A helical minibinder against an unannotated protein from Actinomycetota

The target, possibly one domain of a larger protein, had this sequence: MLKGRRMAFDYGDARIGIAISDMDGLLAVPLATVKNVLETRENELRALVAEYSPIHLYVGRPLHLSGKEGESSAKAQAFSELLKDITGIPVSLIDERLSTVSAARALKEAGRTAKQARKVIDEAAAVEILEMALNAEKAKR

The starting binder, 70 residues long, had this sequence: SKEELIRKLEILMEIMREYKDQVSPDLREIAEIFLKASKEALETGDEELLKEFIKKAKKIIKVMMEEISQ

Co-folded model of the target and the binder:
Amino acid sequence: MLKGRRMAFDYGDARIGIAISDMDGLLAVPLATVKNVLETRENELRALVAEYSPIHLYVGRPLHLSGKEGESSAKAQAFSELLKDITGIPVSLIDERLSTVSAARALKEAGRTAKQARKVIDEAAAVEILEMALNAEKAKR
Amino acid sequence: SKEELIRKLEILMEIMREYKDQVSPDLREIAEIFLKASKEALETGDEELLKEFIKKAKKIIKVMMEEISQ
Repeated sequence: MLKGRRMAFDYGDARIGIAISDMDGLLAVPLATVKNVLETRENELRALVAEYSPIHLYVGRPLHLSGKEGESSAKAQAFSELLKDITGIPVSLIDERLSTVSAARALKEAGRTAKQARKVIDEAAAVEILEMALNAEKAKR
Repeated sequence: SKEELIRKLEILMEIMREYKDQVSPDLREIAEIFLKASKEALETGDEELLKEFIKKAKKIIKVMMEEISQ
């Protein structure tokens, strides 16, 4: 694997959960949550990415278990394009069908979790996305 | 129980704090980021989140110990 940090993003309409890796891609840890507010999100994302200088960004693509794309998948695609535009860093989408990200997201959407826990759940979902990405890098070529 | 999960995560966090000064700057930063997130997880009291954080803490400590032993 190429040396350098990776970041992953769990994109949601209200919040964006973020995870980061070590330089060798061995670990993924929860980093932060950014409010998804059009007026402020670009500056916050740009600053966060500049602070850690990742070599690759990953965005989770939520798919129905049947593999059907929908409105959420289109939003993830648009967000990945935004990240590429504002950071200049390569961005890839990660298929969420086989991860625990869907369960964490469903709990958040049910509204049963305290506000603080929703923030942490978003970050944990981003960790799962990043772990999938790191595993794919190790298994590749 | 929730109290046992909280105690376990707190113990793992103390171990992580002890080792972070013995590892590379990169791994130390990862440990510090995780410790900050772990304090937030403890505040939630959410058992499923605590279980996930305990699992991750053990993995981080394992990687730290491997680096120290090299």

The binder met the target with its second and third helices, which covered a strand segment from A28 to L31, the neighbouring L27, and helical residues including V120 and I121. Target charges bordered this largely nonpolar surface, with R5 pairing with binder D26 and E29, and K119 with binder E40. All structures here were predicted, and effects on binding were computed from them rather than measured. Each variant was built on the best design so far, the incumbent, and compared with it.

The first variant was K56->I, in the binder's third helix. The lysine had formed a salt bridge with target E131 and a hydrogen bond to the backbone of target A28. Predicted engagement of the target intensified, and the variant became the incumbent. Isoleucine gave up both polar links and rested against target V127, while binder I60 gained contact with target V29. Burying nonpolar surface probably repaid more than a flexible lysine's interactions, for which water competes.

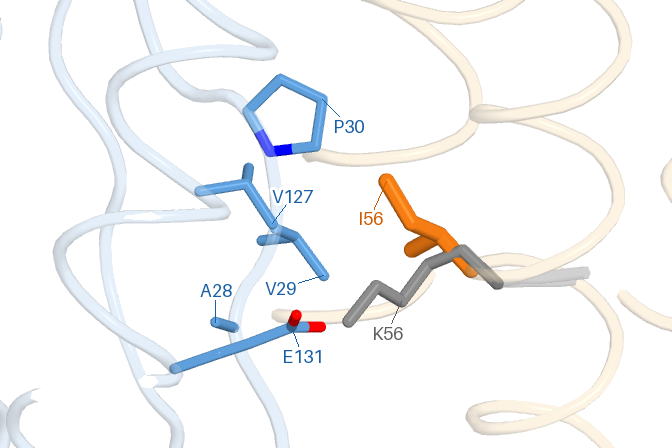
K56->I with target A28, V29, P30, V127 and E131; in the close-ups the old side chain is gray, the new one orange and the target blue. Throughout, dashed lines are the polar contacts of just the one model drawn; a bond that most other predictions lack is treated as absent in the text.

K55->R/V63->R altered two more positions on that helix. K55 had made no lasting contact, and V63 had lain against target L27. The computed consequence for complex formation was a gain, and both mutations were carried forward. R55 formed a salt bridge with target E131, the former partner of K56, while R63 kept the contact with L27. Arginine offers both a charged tip and a long stem for packing, so either mutation could have contributed.

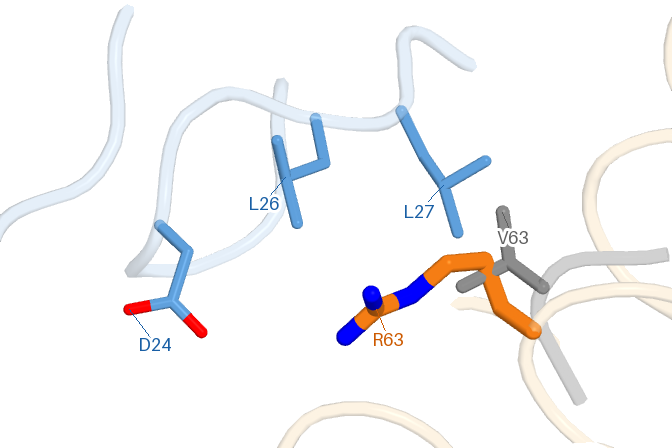
V63->R beside target D24, L26 and L27.

A41->W enlarged a second-helix residue that had only grazed target V120. The predictions marked it as probably indistinguishable from the incumbent, which stayed. Tryptophan reached target P30, V120, E123 and A124 and made a hydrogen bond to E123. However, binder F34 lost its contacts with target V29 and P30, and binder A37 lost P30. The ring appeared to trade existing packing for its own.

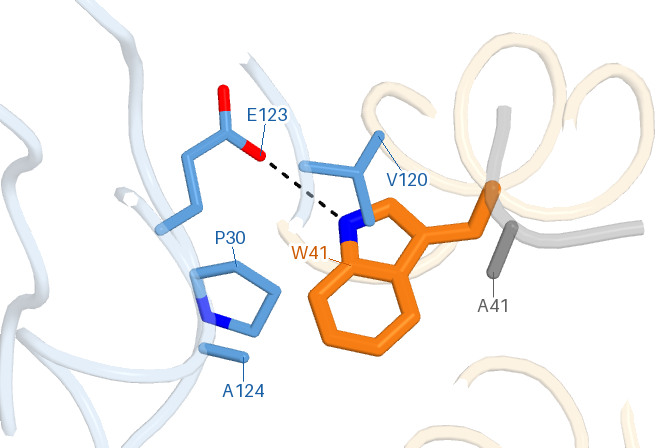
A41->W among target P30, V120, E123 and A124.

R63->S shortened the binder side chain lying on target L27. With this mutation, binding was predicted to be much poorer. Serine scarcely reached L27, and farther away binder E48 lost a contact with target L107. A small polar residue probably left the leucine uncovered, which suggested that the arginine's long stem was useful packing material.

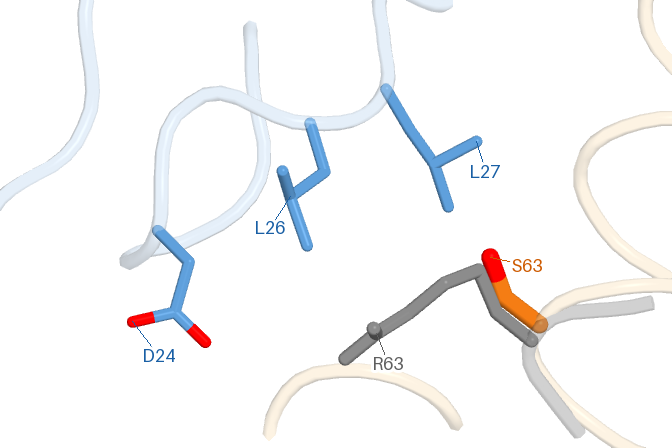
R63->S beside target D24, L26 and L27.

F53->L replaced a third-helix ring that had spanned target P30 and V120. Modelled engagement waned sharply. Leucine held on to V120 but no longer reached P30. Aromatic faces stack well against proline rings, and the phenylalanine probably tied the target's strand and helix together in a way that a smaller hydrophobic residue could not.

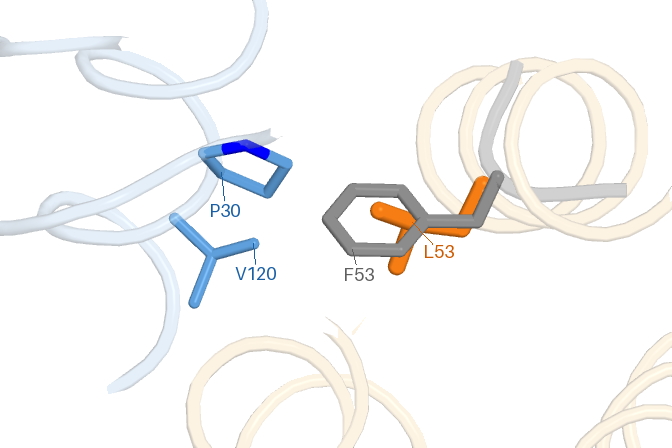
F53->L with target P30 and V120.

A37->L added bulk in the second helix, where alanine had sat against target P30. The predicted result for complex formation was a large loss. Leucine touched both P30 and L31 of the target, but binder I33 came away from target V29. The space probably suited little more than a methyl group, so that a larger residue disturbed the neighbouring fit.

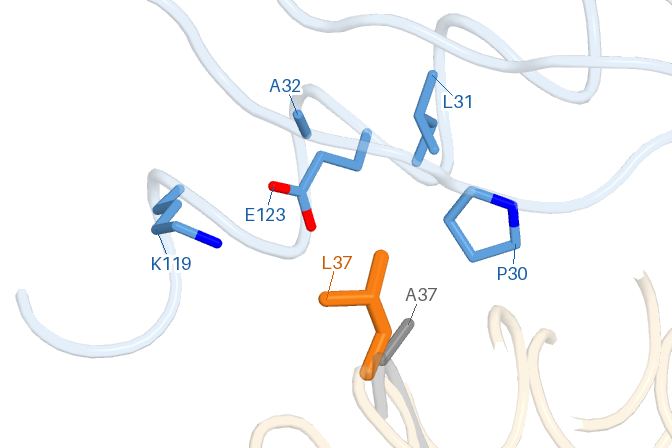
A37->L with target P30, L31, A32, K119 and E123.

I33->M changed a second-helix residue nestled against target V29, L31 and Y52. It was predicted to bind more loosely than the incumbent. Methionine kept V29 and Y52 but exchanged L31 for target I20, and binder F34 lost target P30. The stiffer, branched isoleucine may have fitted this patch better than a flexible chain that pays more to be held still.

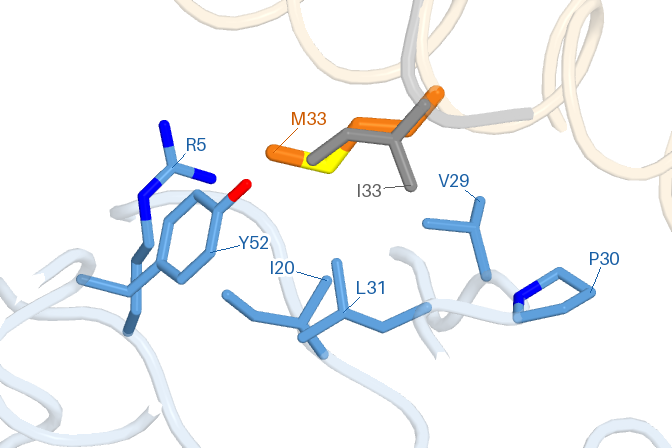
I33->M with target R5, I20, V29, P30, L31 and Y52.

A37->V/R55->W replaced both the alanine on target P30 and the arginine paired with target E131. Binding was expected to be far poorer. Valine added contact with target L31, while tryptophan lay against E131 without a charge to complement it. Binder F34 lost target V29, and binder E48 lost target L107. Crowding at 37 would agree with the leucine result, but the missing salt bridge could also have been responsible.

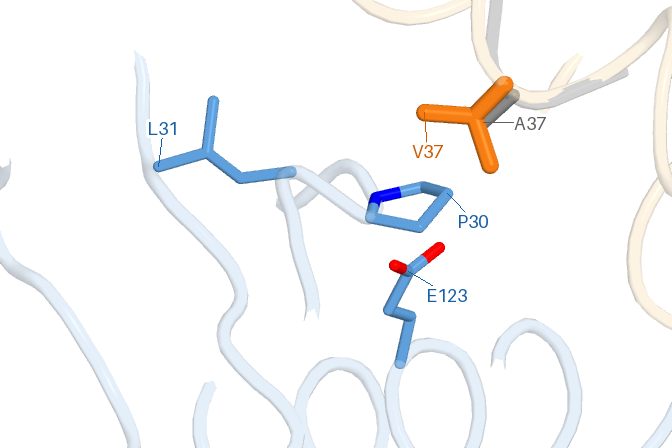
A37->V with target P30, L31 and E123.

L49->H put a polar ring in the third helix where leucine had contacted target V120 and I121. Computed engagement fell steeply. Histidine touched the same two residues, although binder E48 again lost target L107. The likely difficulty was chemical, since burying histidine's nitrogens against hydrocarbon strips them of water without supplying hydrogen-bond partners.

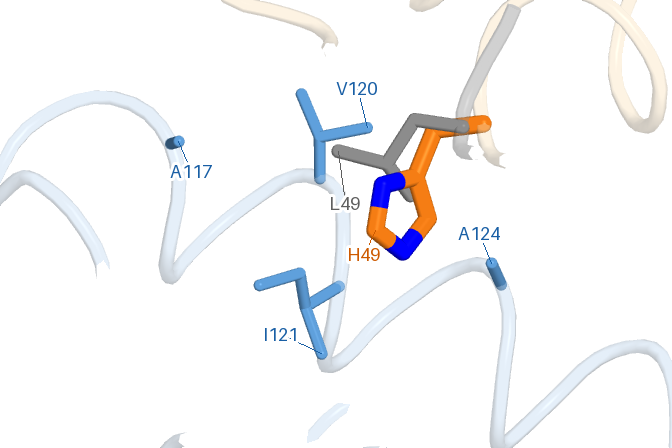
L49->H with target A117, V120, I121 and A124.

R55->K/I56->T changed the binder residues that met target E131 and V127, respectively. The modelled effect on complex formation was a heavy loss. Lysine found no stable partner, threonine only brushed target A28 and V29, and the contact between binder E48 and target L107 disappeared. A salt bridge and a nonpolar contact had gone together, so their shares of the loss could not be separated.

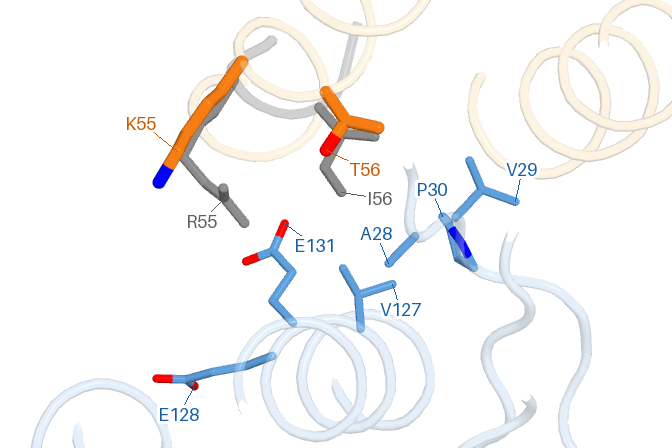
R55->K/I56->T with target A28, V29, P30, V127, E128 and E131.

F34->L/L49->G reduced two binder side chains, the first lying on target V29 and P30, the second on target V120 and I121. The pair was predicted to be much looser than the incumbent. L34 retained both partners, whereas G49 hardly met V120. Nearby contacts rearranged, with binder T44 leaving target A117 and binder D46 pairing with target K108. Glycine, which removes packing and destabilizes helices, was the likelier cause, though neither mutation was tested alone.

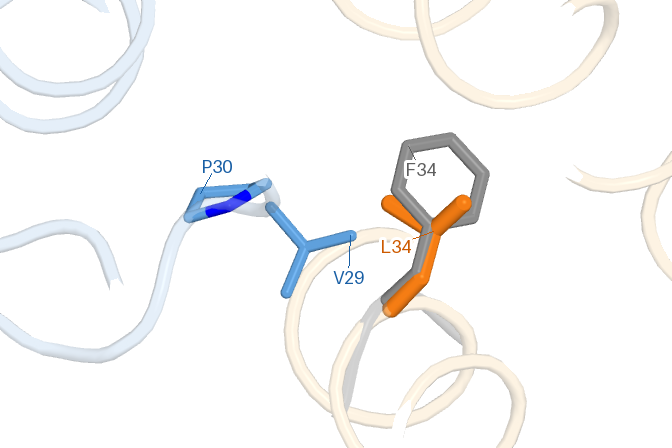
F34->L with target V29 and P30.

I30->H/A37->Q introduced two polar residues into the second helix. I30 had touched target D22 and V29, and A37 had touched target P30. Binding was expected to be far poorer. The complex could not be modelled with confidence, so no new contacts could be assigned. Larger polar groups facing the nonpolar strand were a plausible obstacle, but this remained conjecture.

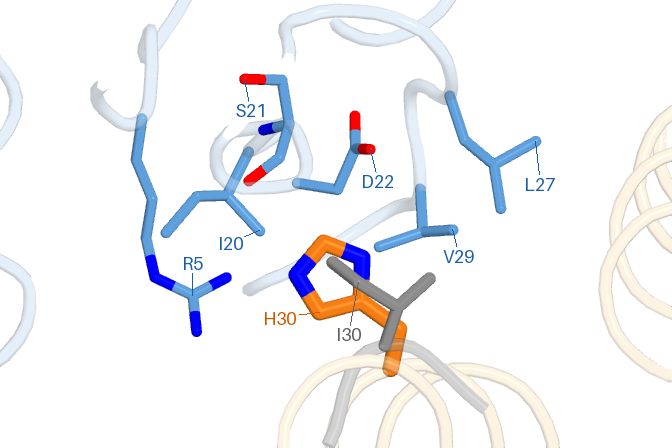
I30->H with target R5, I20, S21, D22, L27 and V29.

R63->Q/E67->Q removed two charges near the binder's C-terminus. R63 had rested on target L27, and E67 had no regular partner. Predicted engagement waned. Glutamine at 63 still contacted L27, and position 67 remained unengaged, so the contacts did not explain the decline. Arginine's length or its charge near an acidic target loop may have mattered, although the mutation at 67 could not be excluded.

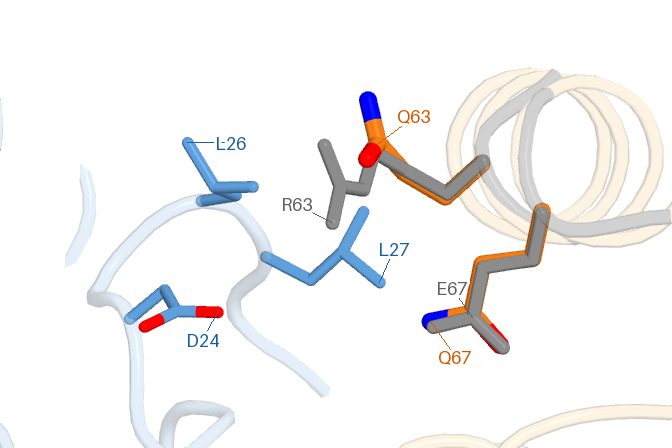
R63->Q/E67->Q with target D24, L26 and L27.

F34->W enlarged the second-helix ring that had covered target V29 and P30. The computed consequence for the complex was a loss. Tryptophan made only glancing contact with V29 and none with P30. Since both phenylalanine and leucine had reached these residues, the broader indole probably could not settle into the same space.

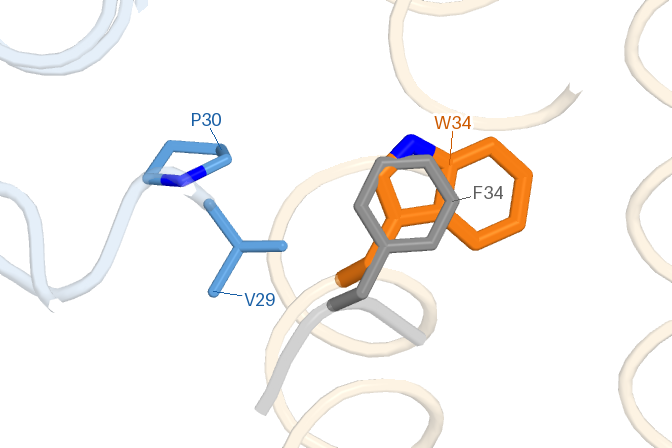
F34->W with target V29 and P30.

D46->L changed the loop between the binder's second and third helices, where aspartate had barely reached target L107. It was predicted to be tighter than the incumbent and took its place. Leucine lodged against target A110, A114 and I121, although binder E48 lost target L107. A nonpolar side chain probably suited this patch better than a carboxylate, which is costly to remove from water.

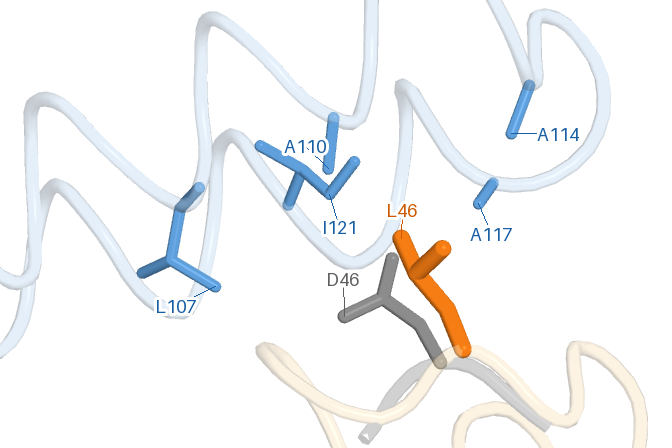
D46->L among target L107, A110, A114, A117 and I121.

L49->F enlarged a binder leucine that now contacted target L107 as well as V120 and I121. With this mutation, binding was predicted to be much poorer. Phenylalanine kept V120 and I121 but exchanged L107 for target A124, and a distant salt bridge between binder R63 and target D22 did not make up the difference. Taken with the histidine and glycine variants, this suggested that leucine's shape mattered as well as its hydrophobicity.

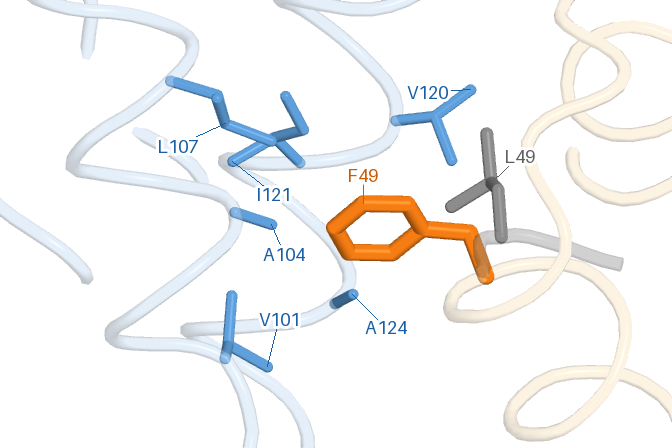
L49->F with target V101, A104, L107, V120, I121 and A124.

The best design overall carried D46->L/K55->R/K56->I/V63->R. Its interface was modelled with confidence, and it was predicted to bind far better than the starting design. Its sequence was: SKEELIRKLEILMEIMREYKDQVSPDLREIAEIFLKASKEALETGLEELLKEFIRIAKKIIKRMMEEISQ

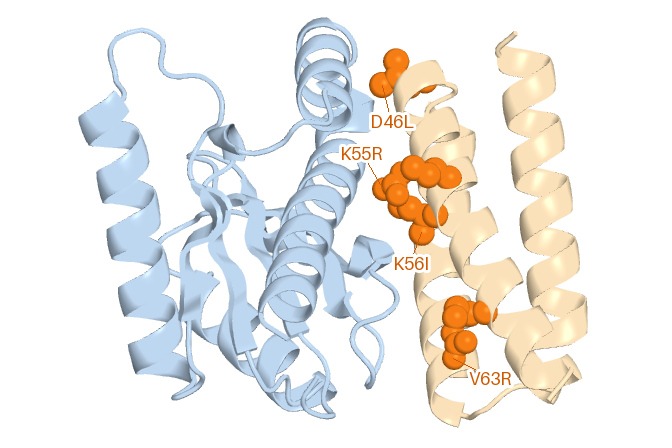
The final complex, with the target pale blue, the binder pale orange and the side chains that differ from the start as orange spheres.

The predictions favored a closely fitted nonpolar core. Over the target's V29 to L31 strand, they preferred branched isoleucine at binder position 33, phenylalanine at 34 and a small alanine at 37, with binder I30 alongside and the ring of binder F53 bridging target P30 and V120. Against the target's helical surface, they favored aliphatic residues: leucine at 49 for L107, V120 and I121, leucine at 46 for A110, A114 and I121, and isoleucine at 56 for V127.

At the rim, the favored design placed a long arginine at 63 over target L26 and L27. Binder R55 paired with target E128 and E131, and binder K59 with E131, although the value of R55 was never isolated. The salt bridges of binder D26, E29 and E40 persisted untested. The predictions argued against polar residues in the core, smaller side chains at 53 or serine at 63, and extra bulk at 34, 37 or 49. Even where a large residue was tolerated, as at 41, contacts won at the expense of neighbouring ones brought no predicted gain.